# Shaping a nanobody against a plant U-box domain

Our target is the U-box domain of putative U-box domain-containing protein 58 from Arabidopsis thaliana.

Its sequence is: QPPSSFFCPITQEVMKDPHFAADGFTYEAESIRKWLSTGHQTSPMTNLRLSHLTLVPNRALRSAIEELV

The starting nanobody, numbered sequentially along the chain, is: DVQLVESGGGLVQAGGSLRLSCAASGFTEGTSLDYWGRQAPGKGREWVSGINNRGGTTAYASSVKGRFTISRDNAKNTLYLQMNNLKPEDTALYYCAKNDFEFSGGDFEGASEYWGQGTQVTVSS

Predicted structure:
């Protein structure tokens, strides 16, 4: 069974392209981009305002997920 | 027709425990993220803990980790927060919330946000 950290908080499925947001959580890139593009400037996890909207690839997590296959 | 109702707050001495409940009604099946937040007098809102509705994955703010436990009873559609070793700084209005995520054809389309009115927790020394 995959570790719980491999699952996107939005989709609740194993991520393909994990990205860090400013809230310190990792999301599927397409999903967090869509959340932000619909006008949200808040964390999907906490509903608190994000300090910035920059998303950063989580390369270590991506590598861990890819080794599960 | 969607409603979240918190209960279980009250006055407790430092070191004590409380269990909060959040009864949800009017929701249909779907993907959501449930969480507890709190707001102390004169302060901004603070996220406390969250749980997804399918995987049981939990997360905690560092200020409560090891003392608070979030859980969910899917049959009763109820979210819980067990609070142990309470401190005066935990005094706040505690509210539950739900981000109800919407998908179409497998694609994430957006979310609806729902909030309860809150239940007061007061921790005295």
């Amino acid at each position: 069974q995959p570790p719980s950290s491999f699952f996107c908080p939005i989709t609740q499925e194993v991520m393909k392209d994990p990205h860090f947001a400013a809230d310190g959580f990792t999301y599927e890139a397409e999903s967090i981009r869509k959340w932000l593009s619909t006008g949200h400037q808040t964390s999907p996890m906490t509903n608190l305002r994000l300090s910035h909207l920059t998303l950063v690839p989580n390369r270590a997590l991506r590598s861990a997920i890819e080794e599960l296959v | 027709d969607v409603q979240l109702v918190e209960s279980g707050g009250g006055l407790v001495q430092a070191g004590g425990s409380l269990r909060l409940s959040c009864a949800a009604s009017g929701f249909t099946e779907g993907t959501s993220l449930d969480y507890w937040g709190r707001q102390a007098p004169g302060k901004g809102r603070e996220w406390v803990s969250g749980i997804n509705n399918r995987g049981g994955t939990t997360a905690y703010a560092s200020s409560v980790k090891g003392r608070f436990t979030i859980s969910r009873d899917n049959a009763k559609n109820t979210l819980y927060l067990q609070m142990n070793n309470l401190k005066p700084e935990d005094t706040a209005l505690y509210y539950c919330a739900k981000n109800d995520f919407e998908f179409s054809g497998g694609d994430f389309e957006g979310a609806s946000e729902y909030w309860g009115q809150g239940t007061q927790v007061t921790v005295s020394s």

Every structure and outcome here is a computational prediction, untested by experiment.

## The CDR loops, from target Q12 to N47

Trial 1 makes R54A/F108W in the binder, and the predicted effect is neutral. Beforehand, R54 in CDR2 only grazes target Q12, while F108 in CDR3 lies against target I10, S31, K34 and W35. The variant cannot be placed reliably, so its contacts are unknown. The starting design remains the current lead.

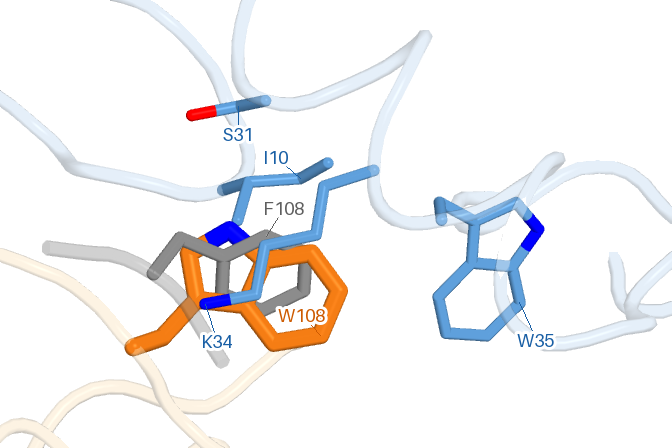
F108W beside target I10, S31, K34 and W35, with the old side chain gray, the new one orange and the target blue. Dashes in these pictures mark polar contacts in a single prediction; the description keeps to bonds found in a majority of the models.

In trial 2, D34M/N52A/N53G, the predicted effect is again negligible. The two CDR2 asparagines originally meet target Q12, N52 by packing and N53 by a hydrogen bond, while D34 in CDR1 has no consistent partner. This pose is also uncertain, so we cannot tell what replaces those contacts.

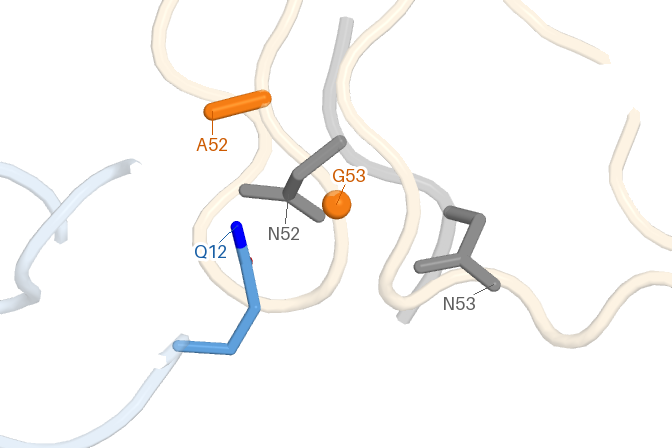
N52A and N53G near target Q12.

Trial 3, Y35F/F108T, comes out neutral in the prediction. Without its hydroxyl, CDR1 position 35 still rests on target T46 and N47 but loses its hydrogen bond to N47. The smaller T108 keeps only target K34 as a partner. New packing by binder L33 and N99 may offset the losses.

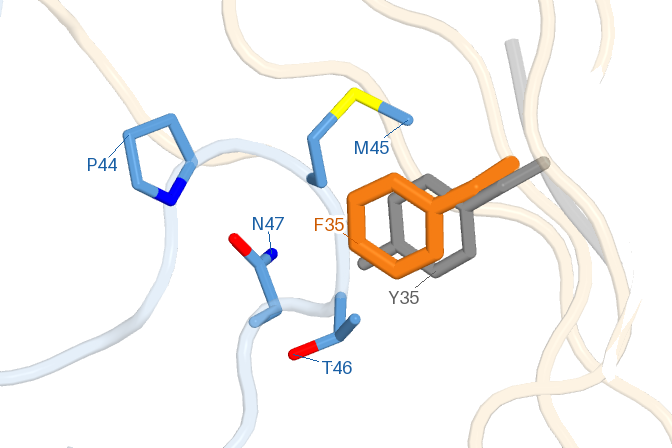
Y35F next to target P44, M45, T46 and N47.

Trial 4 puts F103V/E113I into CDR3, with a positive predicted effect. V103 stays on target T11 and lets go of I10. Position 113 trades a hydrogen bond to target H40 for packing against N47. Meanwhile, binder F101 reaches target P44, and E109 forms a salt bridge with target K34. Perhaps the loop settles better, though we cannot credit either substitution alone. Both go into the current lead.

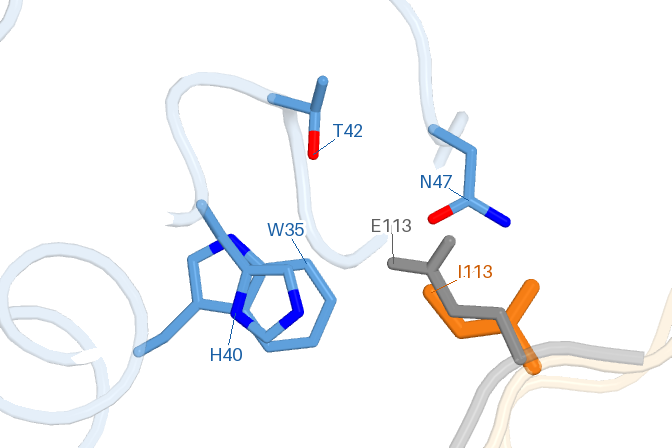
E113I among target W35, H40, T42 and N47.

## CDR1 and CDR2 along target S4 to Q12

For trial 5, T31N/N53E, the prediction is essentially unchanged. Binder position 31 swaps packing on target T11 and Q12 for a hydrogen bond to the T11 backbone. E53 loses the hydrogen bond to target Q12, but the binder backbone at R54 and G55 picks that residue up. It looks like an even exchange of polar contacts.

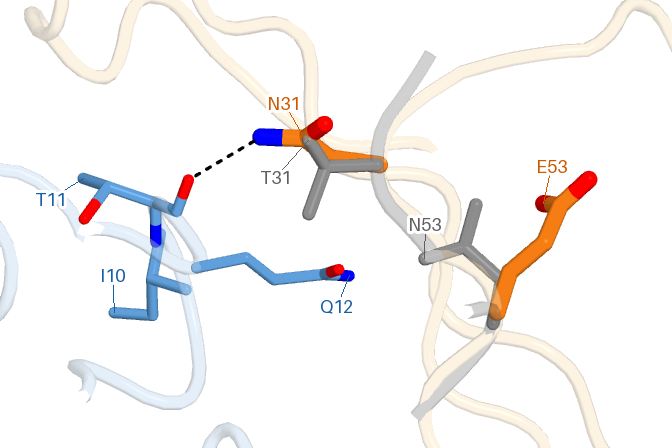
T31N and N53E by target I10, T11 and Q12.

Trial 6 brings L33I/T57A, whose predicted effect is neutral. In CDR1, isoleucine keeps leucine's contact with target M45 and adds P9, both nonpolar partners. CDR2 position 57 skims target S4 either way. Other contacts come and go, with binder Y35 leaving target T46, for example, and we keep neither substitution.

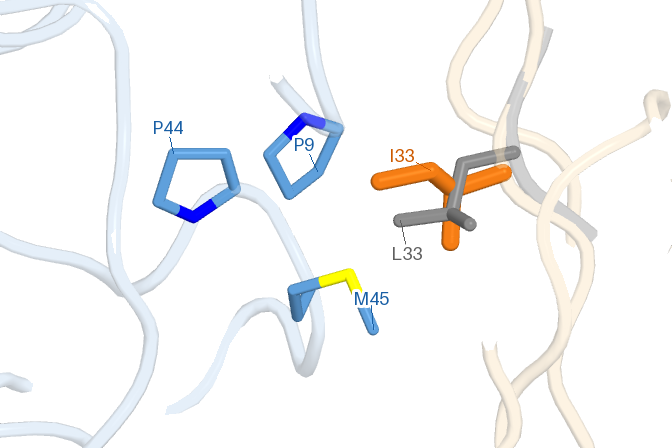
L33I beside target P9, P44 and M45.

With R54N/T57L/E109D in trial 7, the predicted effect is negative. L57 now reaches target P9 and M45, and D109 preserves the salt bridge to target K34. However, N54 has no lasting contact, and framework W47 loses its packing on target F25 and its hydrogen bond to the M45 backbone. The new nonpolar contact may come at its neighbors' expense.

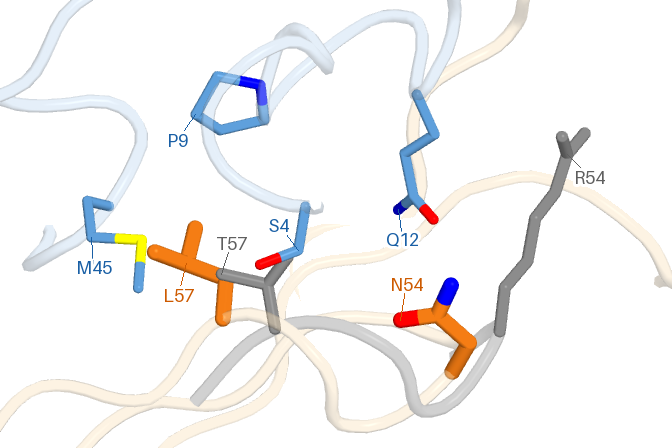
T57L and R54N with target S4, P9, Q12 and M45.

## CDR3 and the target helix carrying K34 and W35

Trial 8 is V103G/F108D/I113W, and the predicted effect is strongly negative. In the current lead, V103 touches target T11, I113 touches target N47, and F108 spans target I10 and the helix. Here we remove one side chain, enlarge another and put a charge in place of a ring. No dependable pose emerges to separate these effects.

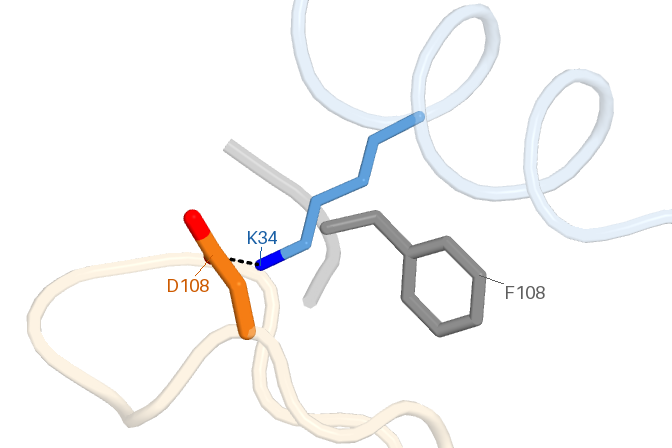
F108D and target K34, with the old binder laid onto the new pose.

Trial 9, D34M/F108D, also has a large negative predicted effect. Binder D34 has no stable contact to lose, whereas F108 covers a largely nonpolar patch. Again the new pose is unreliable. F108D is common to both setbacks, so we can suspect the cost of burying a carboxylate near target I10 and W35, although it is never tested alone.

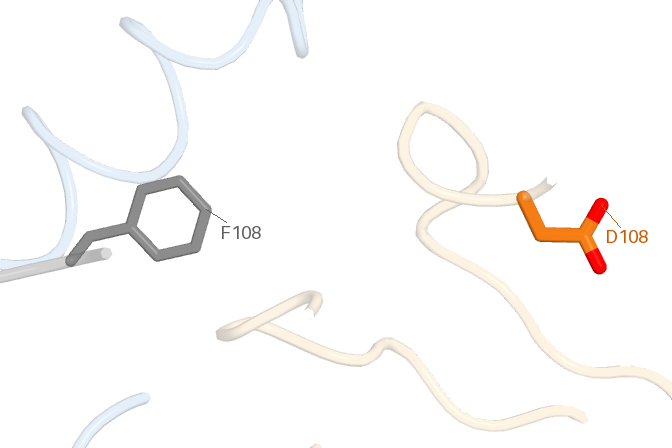
F108D, with the old binder superimposed on the new pose.

In trial 10 we have T31S/F108L, and a neutral predicted effect. Leucine retains target I10, K34 and W35 but not target S31, which suggests that an aromatic ring is dispensable here. The binder's own S31 hydrogen bonds to target Q12 and the I10 backbone, while the E109 salt bridge disappears. The current lead stands.

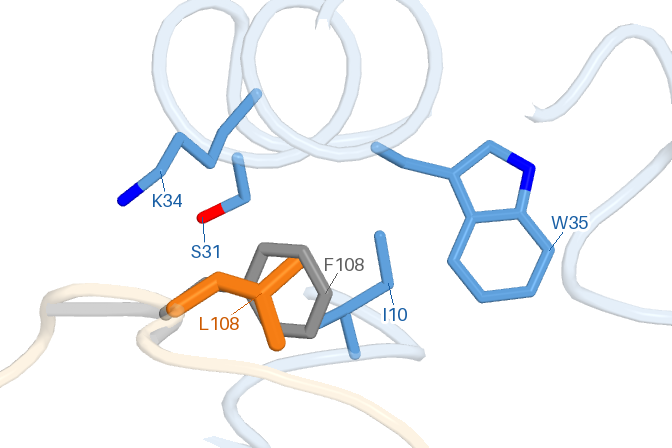
F108L against target I10, S31, K34 and W35.

## The target loops around T11 and M45

Trial 11 combines T31S/N52I/T57R for a slightly positive predicted effect. Binder S31 hydrogen bonds to the backbone of target T11 and stays against Q12. I52 adds target P9 to its Q12 contact, plausibly because a hydrocarbon side chain suits the proline ring. The longer R57 settles against target S4. All three substitutions join the current lead.

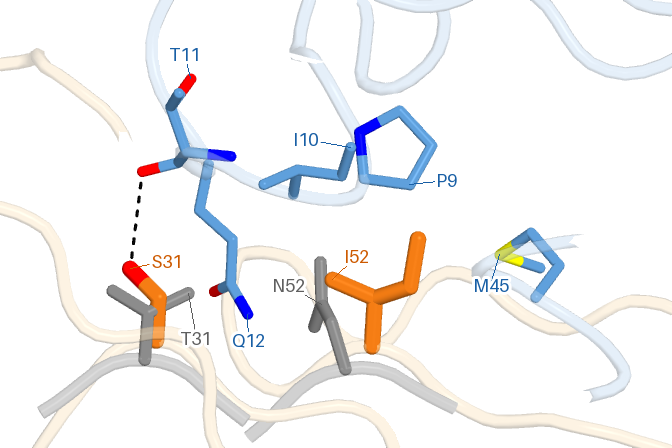
T31S and N52I near target P9, I10, T11, Q12 and M45.

Next is trial 12, V103F/I113A, where the predicted effect is sharply negative. Phenylalanine regains target I10, but alanine hardly reaches target N47. Binder Y35, W47 and F101 also lose their packing on target T46, F25 and P44, respectively. A bulkier 103, a smaller 113, or both may shift how the nanobody sits.

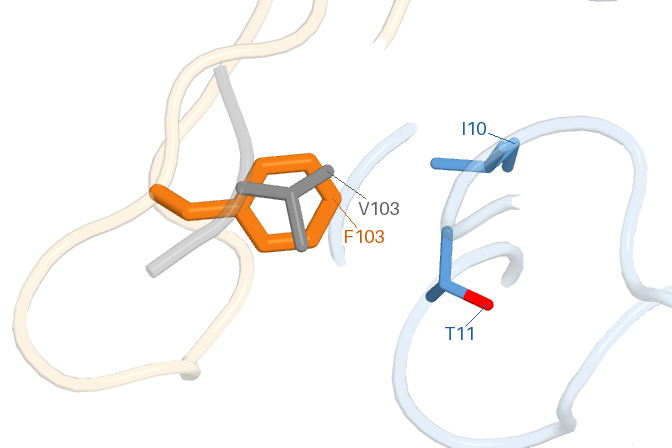
V103F beside target I10 and T11.

Trial 13, S31T/R54H/E109Q, gives a negative predicted effect. Threonine at binder position 31 keeps target Q12 but loses the hydrogen bond to the T11 backbone. Positions 54 and 109 make only glancing contacts before and after. The lost bond might matter, but this trial also shares changes at 54 and 109 with trial 7, so the cause stays open.

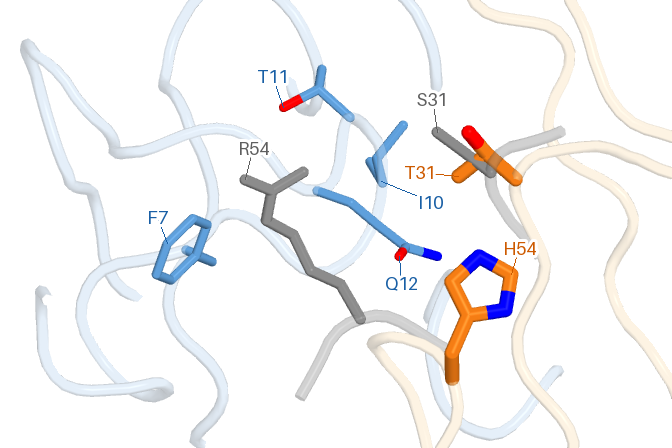
S31T and R54H with target F7, I10, T11 and Q12.

Trial 14 places L33I/Y35T in CDR1, and the predicted effect is strongly positive. I33 adds target P9 alongside M45. T35 gives up tyrosine's packing and hydrogen bond, merely brushing target M45 and N47, and binder I113 leaves N47 too. These contacts alone do not explain the gain.

Remember that the trials containing L33I and Y35F are both neutral. So perhaps removing the ring at binder position 35 lets the surfaces fit better, alone or together with I33. The pair is carried forward into the current lead.

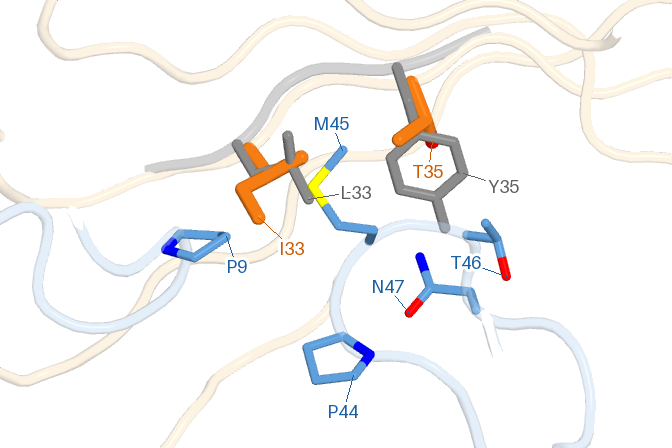
L33I and Y35T among target P9, P44, M45, T46 and N47.

Trial 15 introduces S31Q/A97T, with no appreciable predicted effect. Q31 stays on target Q12 but loses the bond to the T11 backbone. At the base of CDR3, T97 forms a hydrogen bond to target N47, which alanine scarcely reaches. One bond may compensate for the other, and neither substitution is kept.

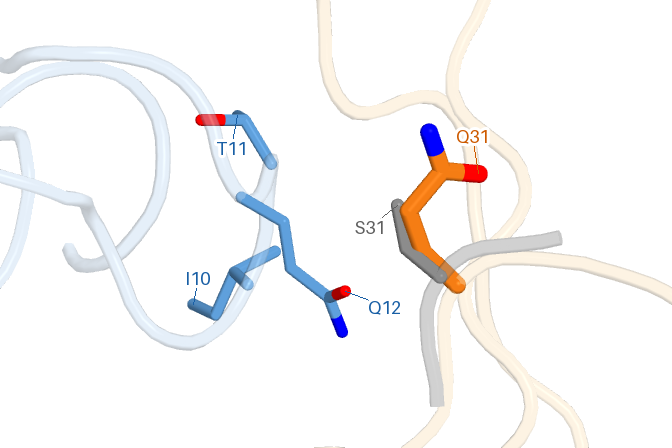
S31Q next to target I10, T11 and Q12.

## The target's N-terminal stretch

For R57A/D107T, trial 16, the predicted effect is neutral. Alanine largely gives up arginine's contact with target S4. In CDR3, T107 just brushes target E30, where aspartate has no regular partner. Both positions seem peripheral in this design, and the current lead is unchanged.

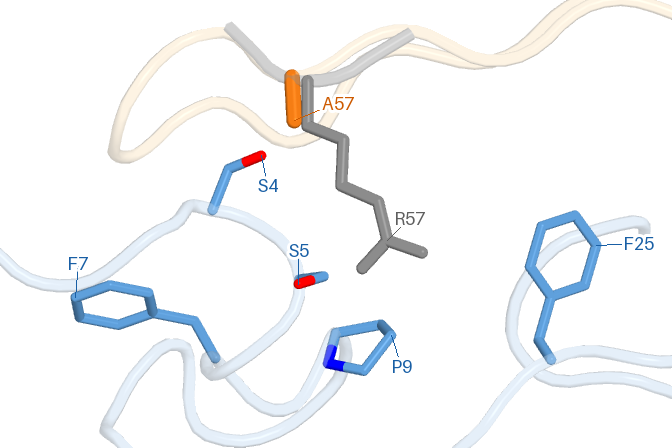
R57A near target S4, S5, F7, P9 and F25.

Trial 17 makes S32N/V103S, and the effect is predicted to be negative. In CDR1, N32 bonds to the backbone of target I10 and rests against Q12, replacing serine's backbone hydrogen bond to Q12. The small, polar S103 loses target T11. Binder S31 also comes off target T11 and Q12, and I52 off Q12. New contacts elsewhere apparently fail to make up for this.

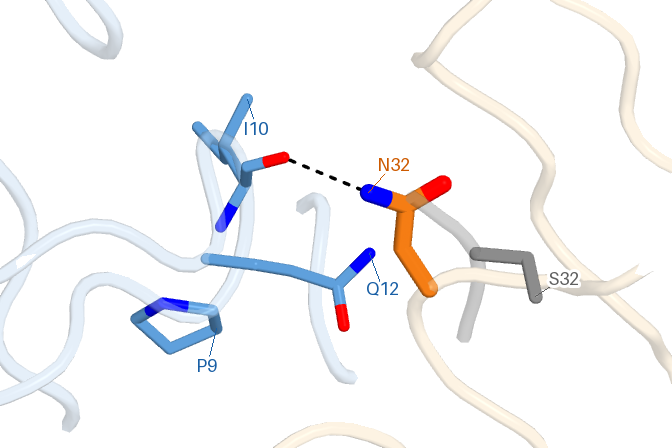
S32N beside target P9, I10 and Q12.

## The interface as a whole

The best design is the one from trial 14, predicted to be far better than the start. It carries T31S/L33I/Y35T/N52I/T57R/F103V/E113I, and its interface is modelled with confidence.

Its sequence is: DVQLVESGGGLVQAGGSLRLSCAASGFTEGSSIDTWGRQAPGKGREWVSGIINRGGRTAYASSVKGRFTISRDNAKNTLYLQMNNLKPEDTALYYCAKNDFEVSGGDFEGASIYWGQGTQVTVSS

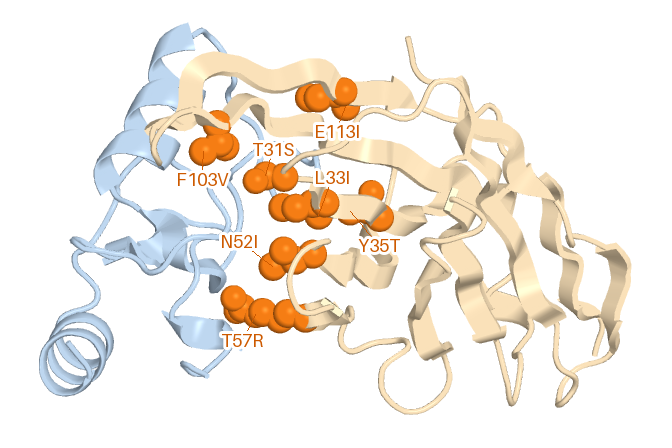
The final complex, with the target pale blue, the binder pale orange and side chains that differ from the start as orange spheres.

So what does this target want? Around target P9 and M45, the predictions favor branched nonpolar side chains, here I33 and I52. Along target T11 and Q12, they favor hydrogen bonding from small binder residues, S31 and S32, joined by R54, which also lies against target F7.

Target I10 and W35 are covered by binder F101 and F108, with leucine apparently acceptable at 108. Framework W47 rests on target F25, T46 and L48, while binder N99 hydrogen bonds to target N47 and the P44 backbone.

The predictions also favor modest bulk, with threonine at binder position 35, valine at 103 and isoleucine at 113, though each arrives with another substitution. They disfavor the combinations that put aspartate at 108, replace V103, or change R54 and E109 together. Overall, they favor a binder that covers the nonpolar patches and pairs with the polar loop, even when a smaller side chain means giving up a contact.